Side-chain swaps in a nanobody designed against a Parabasalia prefoldin subunit

The target was a prefoldin subunit family protein from Parabasalia, possibly a single domain of it: MTVRREFPEEQKKQYYKLCAEDDRLGDNLAKFSAQLELELRQRRTKYLTRHEISKLNPSVPVYQSCGKAFILDTVPNTLTTLRSDLAQADKHILMIKKTGIHIQAQQAQIKGQINELLRSVLNK

The starting binder was a 123-residue nanobody (VHH): QVQLVESGGGLVQAGGSLRLSCAASGRTSGPNAMGWFRQAPGKERESVAAIMSSGDSTHYADSVKGRFTISRDNSKNTVYLQMNSLKPEDTAVYYCAALYVDGRTGGSLAIYWGQGTQVTVSS

This is the structural model for those sequences.
Amino acid sequence: MTVRREFPEEQKKQYYKLCAEDDRLGDNLAKFSAQLELELRQRRTKYLTRHEISKLNPSVPVYQSCGKAFILDTVPNTLTTLRSDLAQADKHILMIKKTGIHIQAQQAQIKGQINELLRSVLNK
Amino acid sequence: QVQLVESGGGLVQAGGSLRLSCAASGRTSGPNAMGWFRQAPGKERESVAAIMSSGDSTHYADSVKGRFTISRDNSKNTVYLQMNSLKPEDTAVYYCAALYVDGRTGGSLAIYWGQGTQVTVSS
């Protein structure tokens, strides 16, 4: 006959605490994944814009958005600004990826602690 | 009411193989973790292998690593223990255990144990 045993109260509390941390880290990973997708889309837009601007005669006027206004600029200046913006976007993307790897490592550690807790309770 | 039904035990020659099965029933959702434990005469019960439903992670005792494989079929709520290259030291009563959790922030946590199945490995 199958025998039922109660989960020890102290280990039960620890289990719920670890599950909450696992859930919190999962939520953070989802937030960073969404941010990465946005940053990649914005980078792609800037990359394609630079490509199109590079085809223009250098004397053609270029209007750029600046808050609520547009600023008249040149093709060379616009390309310099886009190059700088793309470099900054690449730095942001790298940092988001590094943060995600760190959070994944933390979550793996929490999942390991959950497994060990359950093993220890099953052994009693 | 949760029921654990173990099968597959028996007598086998050293070097042989056996496959243990444990079917869990009595709840719509399957167990969150299942494991196999064994107890030889005069010894304390020890963990043999465990498998988690949520992470698909497995754990093995050092004494069985490489020879035993735990697996599961979630459609049948059944866990298996494939035991290869059996040794006389593996002789024991093998128990299935299942852990059910009704929530991650609160609720009922319960552990269920089967009756055990005898595995005897002769030289």

The site combined the target's N-terminal stretch, from Met1 through a short strand to Phe7, with two helical segments. One ran from Lys12 to Asp23 and the other from Lys111 to Asn123. The nanobody's CDR3 lay along the strand and reached the first helix, while CDR2 and parts of the framework met the second. Residues are numbered sequentially along each chain, without an antibody numbering scheme.

All structures and binding changes described here were computed from models of the interface, and none was measured. Each design was made from the best one so far, called the working design, and compared with it.

The first design changed Ser108 to Thr and Tyr112 to Arg, both in CDR3, and predicted binding was weaker. Ser108 had only grazed the target's Arg4 and Tyr16, whereas Tyr112 had rested against Thr2 and Arg4 and hydrogen-bonded to Arg4. The variant could not be placed reliably. Trading the ring for a positive charge beside the target's arginine was a plausible cause, but neither swap was tested alone. Both were dropped.

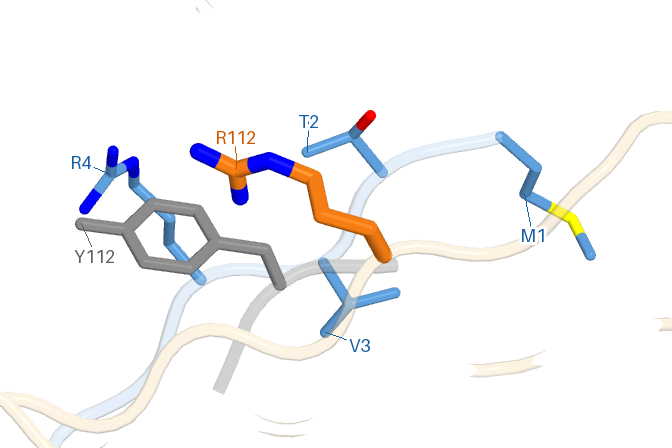
Tyr112 to Arg beside target Met1, Thr2, Val3 and Arg4, with the old side chain in gray, the new one in orange and target residues in blue. Throughout, dashed lines are the polar contacts of just the one model drawn; the text counts only contacts that most of the models share.

Gly106 to Thr, in CDR3, was predicted to be neutral. The glycine had made only glancing contact with the target's Tyr16, and the threonine did the same. There seemed to be room for a small branched side chain but little for it to gain, so the working design kept its glycine.

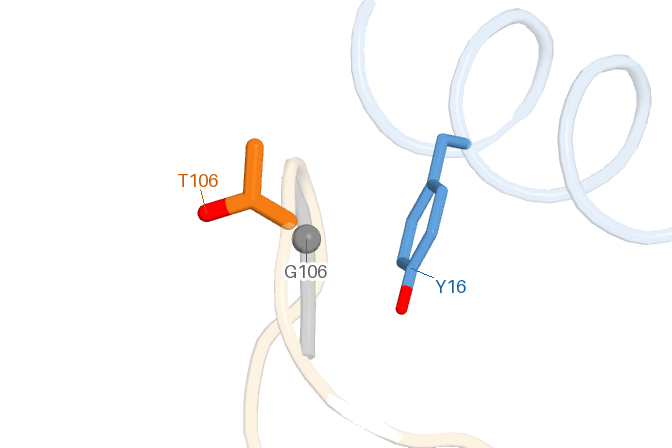
Gly106 to Thr near target Tyr16.

Changing Ala110 to Gly, further along CDR3, left predicted binding about the same. The alanine's methyl group had lain against the target's Arg4. The outcome suggested that this small contact contributed little, although the glycine variant's pose was too uncertain to confirm that. Ala110 stayed.

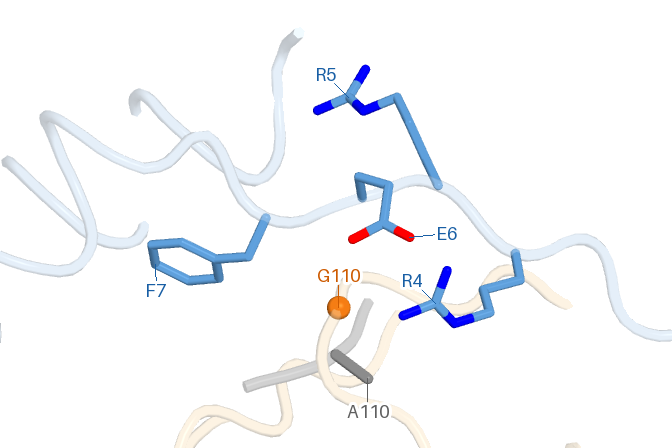
Ala110 to Gly alongside target Arg4, Arg5, Glu6 and Phe7.

Arg104 to Ile, also in CDR3, was predicted to be deleterious. The arginine had formed salt bridges with the target's Asp22 and Asp23, leaned on Cys19 and hydrogen-bonded to that residue's backbone. No dependable pose emerged for the variant, but an isoleucine side chain can supply neither charge nor hydrogen bonds. Leaving the acidic patch without a partner probably accounted for the loss, and the swap was discarded.

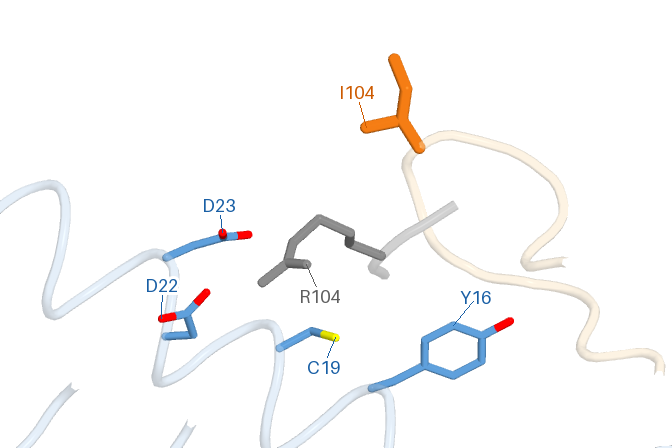
Arg104 to Ile, overlaid on the earlier design's pose, with target Tyr16, Cys19, Asp22 and Asp23.

A design combining Leu99 to Asp with Leu109 to His was computed to be unfavorable. Of these CDR3 leucines, Leu99 had sat against the target's Phe7 and Leu118, and Leu109 against Phe7, Lys12, Tyr15 and Tyr16. Both replacements brought polar groups to a largely nonpolar surface. With the swaps made together and the resulting pose uncertain, this design could not show how much each mattered. Neither was kept.

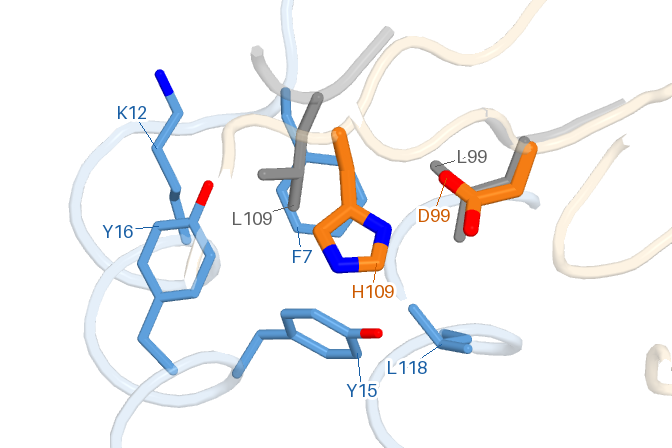
Leu99 to Asp and Leu109 to His, overlaid on the earlier design's pose, with target Phe7, Lys12, Tyr15, Tyr16 and Leu118.

With Ile111 changed to Glu, predicted binding was weaker. This CDR3 residue had paired its backbone with that of the target's Arg5, while its side chain nestled against Phe7 and Val121. Glutamate can make the same backbone bonds in principle, so the likelier problem was a carboxylate among hydrophobic neighbors. The model did not settle on a pose that could confirm this, and Ile111 was retained.

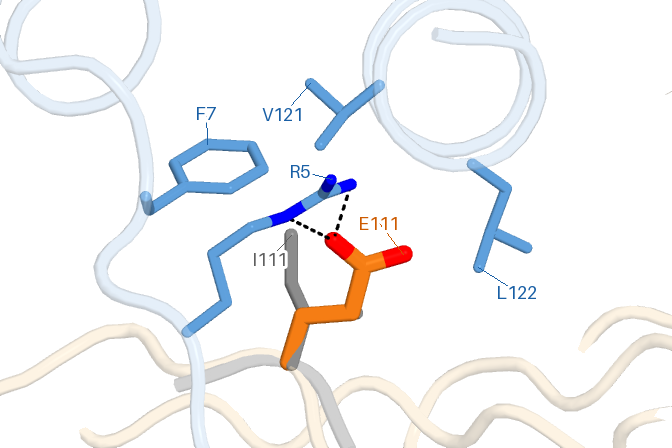
Ile111 to Glu among target Arg5, Phe7, Val121 and Leu122.

Leu99 to Asp was then made on its own and was predicted to be deleterious. The variant again lacked a reliable pose. Aspartate is costly to take out of water, and the target's Phe7 and Leu118, which the leucine had touched, offered nothing to offset its charge. This swap was enough to lower predicted binding without His109, whose own effect remained unknown. The working design kept Leu99.

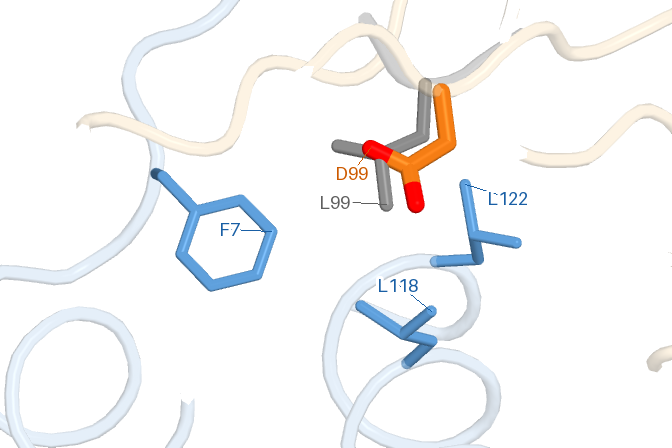
Leu99 to Asp, overlaid on the earlier design's pose, with target Phe7, Leu118 and Leu122.

Ala97 to Pro, at the base of CDR3, made no real difference to predicted binding. The alanine had only brushed the target's Leu122, and the proline ring made fuller contact with it. The backbone of the binder's Gly106 also gained a hydrogen bond to target Tyr16. The contacts did not explain why these additions brought no benefit, and the swap was not carried forward.

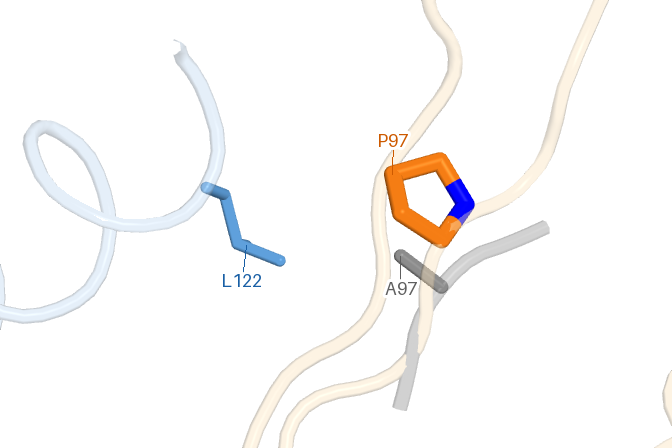
Ala97 to Pro next to target Leu122.

Leu109 to Lys was computed to be unfavorable. It put a long, positively charged side chain where the leucine had touched the target's Phe7, Lys12, Tyr15 and Tyr16. The charge may have been poorly tolerated there, especially near Lys12, though the new pose was too doubtful to say. The swap was set aside.

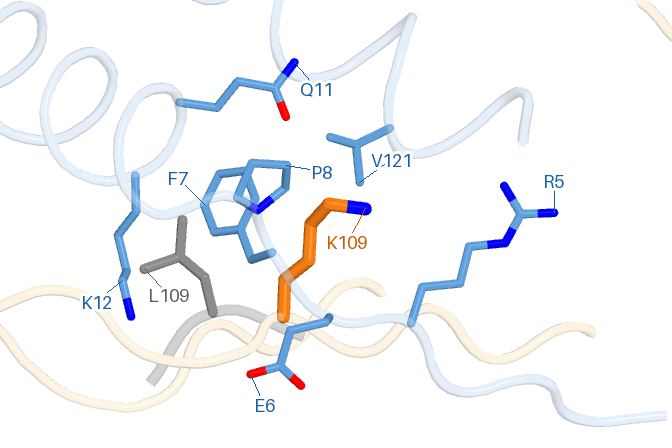
Leu109 to Lys with target Arg5, Glu6, Phe7, Pro8, Gln11, Lys12 and Val121.

In CDR2, Ala50 to Gly was predicted to be neutral. The alanine had been at the very edge of contact with the target's Arg119, so removing its methyl group presumably cost little. The variant's placement was uncertain, and the working design was left unchanged.

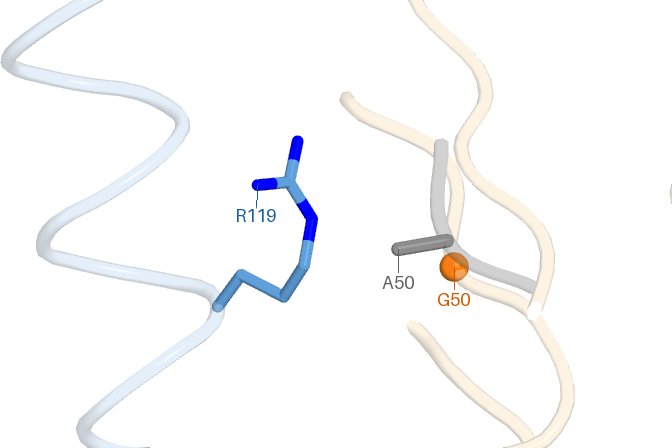
Ala50 to Gly near target Arg119.

When Gly103 in CDR3 was changed to Arg, predicted binding was stronger. The glycine had only skimmed the target's Tyr15 and Tyr16, but the arginine lay against Cys19 and formed salt bridges with Asp22 and Asp23. It largely took over from the neighboring Arg104, which lost its contacts with Cys19 and Asp22. Elsewhere, the binder's Leu99 gained contact with target Val121 and Leu122, and its Trp113 with Lys124. Reaching the acidic patch from position 103 may have let the loop sit more snugly against the target. This became the working design.

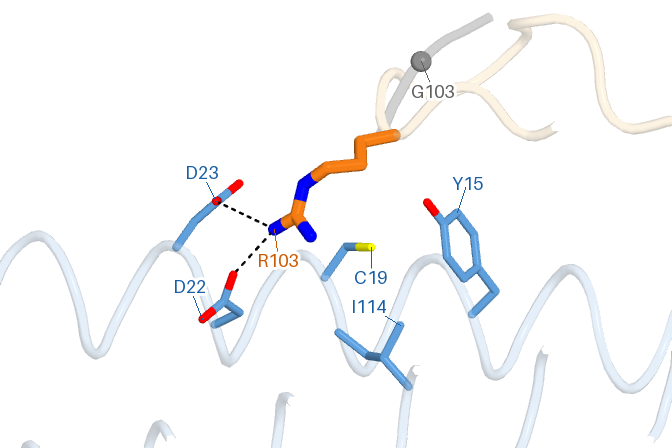
Gly103 to Arg with target Tyr15, Cys19, Asp22, Asp23 and Ile114.

Met52 to Phe, in CDR2, was predicted to be deleterious. The methionine had fitted against Asn115 and Leu118 on the target's second helix. Phenylalanine is also hydrophobic, but its wide, rigid ring may not have fitted a space that suited a flexible chain. No trustworthy pose was available to check this, and Met52 stayed.

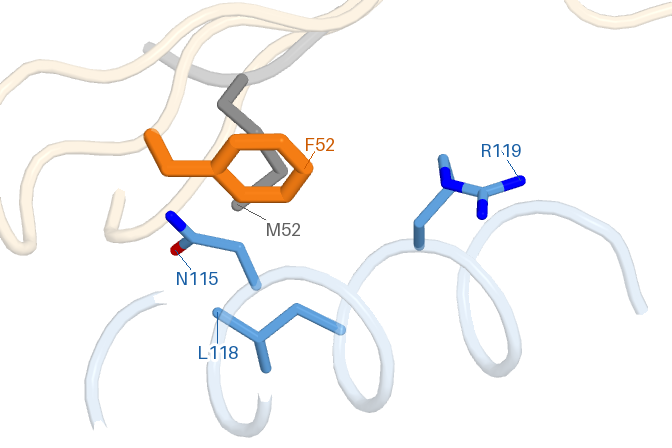
Met52 to Phe against target Asn115, Leu118 and Arg119.

The next design paired Gly107 to Phe with Tyr112 to Glu, both in CDR3, and predicted binding was far weaker. Gly107 had been in light contact with the target's Tyr16, and Tyr112 still held its contacts with Thr2 and Arg4. A bulky ring at 107 could have crowded the loop, while glutamate at 112 gave up the aromatic surface even though its charge complemented Arg4. The variant could not be placed with confidence, and the loss could not be assigned to either swap. Both were dropped.

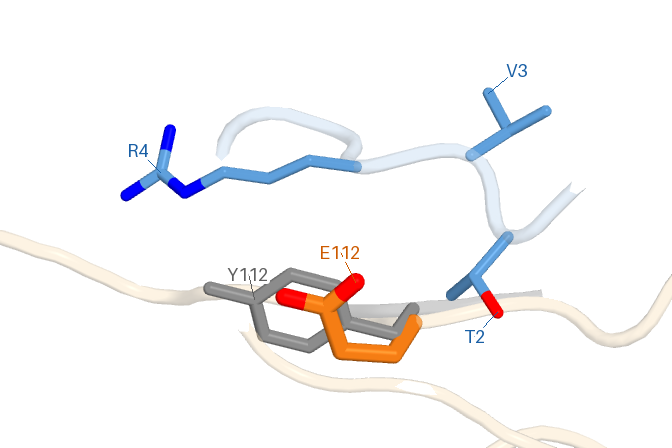
Tyr112 to Glu, overlaid on the earlier design's pose, with target Thr2, Val3 and Arg4.

Ser54 to Ile in CDR2, together with Thr105 to Gly in CDR3, was computed to be favorable. Ser54 had made no consistent contact, whereas the isoleucine rested on the target's Asn115 and hydrogen-bonded to it through its own backbone. Position 105 only grazed target Tyr16 both before and after. The binder's Met52 gained contact with Arg119, the backbone of Asp102 bonded to Tyr16, and Ser108 bonded to Arg4. Ala97 and Trp113 lost contact with target Leu122 and Lys124, respectively. The isoleucine's new contacts were the more visible change, but added flexibility at 105 could also have helped, and the two were never separated. Both entered the working design.

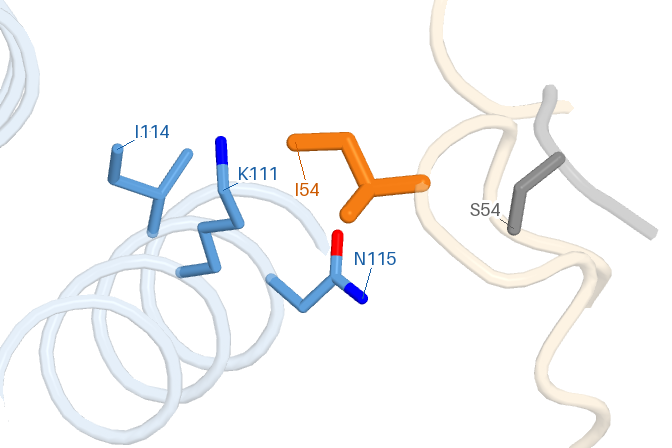
Ser54 to Ile, with the old binder overlaid on the new pose, beside target Lys111, Ile114 and Asn115.

Leu109 to Gly, in CDR3, was predicted to be beneficial. The glycine kept the backbone hydrogen bond that the leucine had by then formed with the target's Phe7, but gave up the side-chain contacts with Phe7, Lys12, Tyr15 and Tyr16. The binder's Val101 now reached Lys12, and Ile54 shifted its packing from Asn115 to Lys111 and Ile114. Hydrogen bonds from the binder's Ser47 to Asn123 and from Asp102 to Tyr16 were lost. These contacts did not fully explain the gain. One reading, consistent with the earlier lysine result, was that this position served mainly through its backbone: removing the side chain let the loop settle, while a long charged one interfered. The swap was kept.

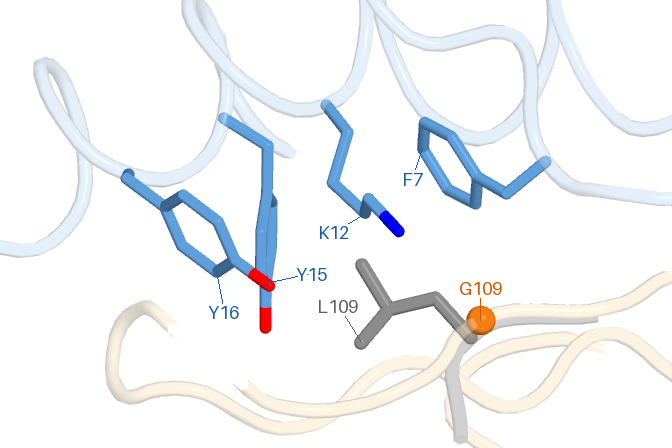
Leu109 to Gly with target Phe7, Lys12, Tyr15 and Tyr16.

That design was the best overall, carrying Ser54 to Ile, Gly103 to Arg, Thr105 to Gly and Leu109 to Gly. Its predicted binding was far stronger than that of the starting nanobody, with moderate confidence in the modelled interface.

The final sequence was: QVQLVESGGGLVQAGGSLRLSCAASGRTSGPNAMGWFRQAPGKERESVAAIMSIGDSTHYADSVKGRFTISRDNSKNTVYLQMNSLKPEDTAVYYCAALYVDRRGGGSGAIYWGQGTQVTVSS

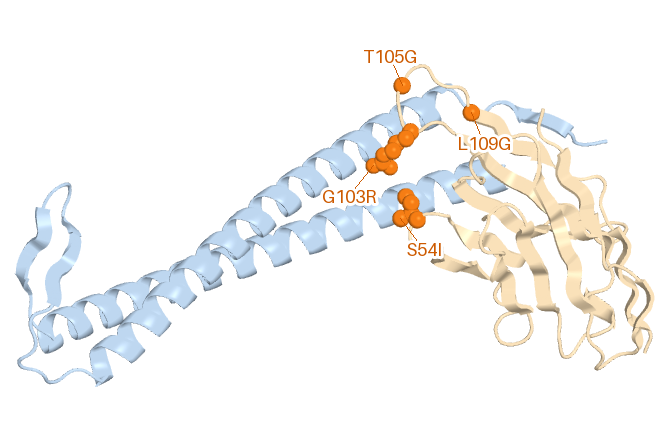
The whole final complex, with the target in pale blue, the binder in pale orange and side chains that differ from the start as orange spheres.

Taken together, the predictions favored a binder whose backbone paired with the target's N-terminal stretch, through binder positions 109, 111 and 113 against Phe7, Arg5 and Val3. They favored hydrophobic side chains, Leu99 and Ile111, at the target surface formed by Phe7, Leu118, Val121 and Leu122. The target's Asp22 and Asp23 called for an arginine, and adding one at binder position 103 improved on having Arg104 alone. Along the second helix, the best design used a flexible Met52 and an aliphatic Ile54, the latter introduced only alongside Gly105. Glycine was preferred to leucine at 109 in the late design where it was tried.

The predictions argued against acidic side chains at 99 or 111, lysine at 109, phenylalanine at 52, and removing the only arginine at the acidic patch. Tyr112, beside the target's Thr2 and Arg4, appeared worth keeping, although both designs that replaced it also carried another swap. The small changes tried at binder positions 50, 97, 106 and 110 offered no predicted advantage.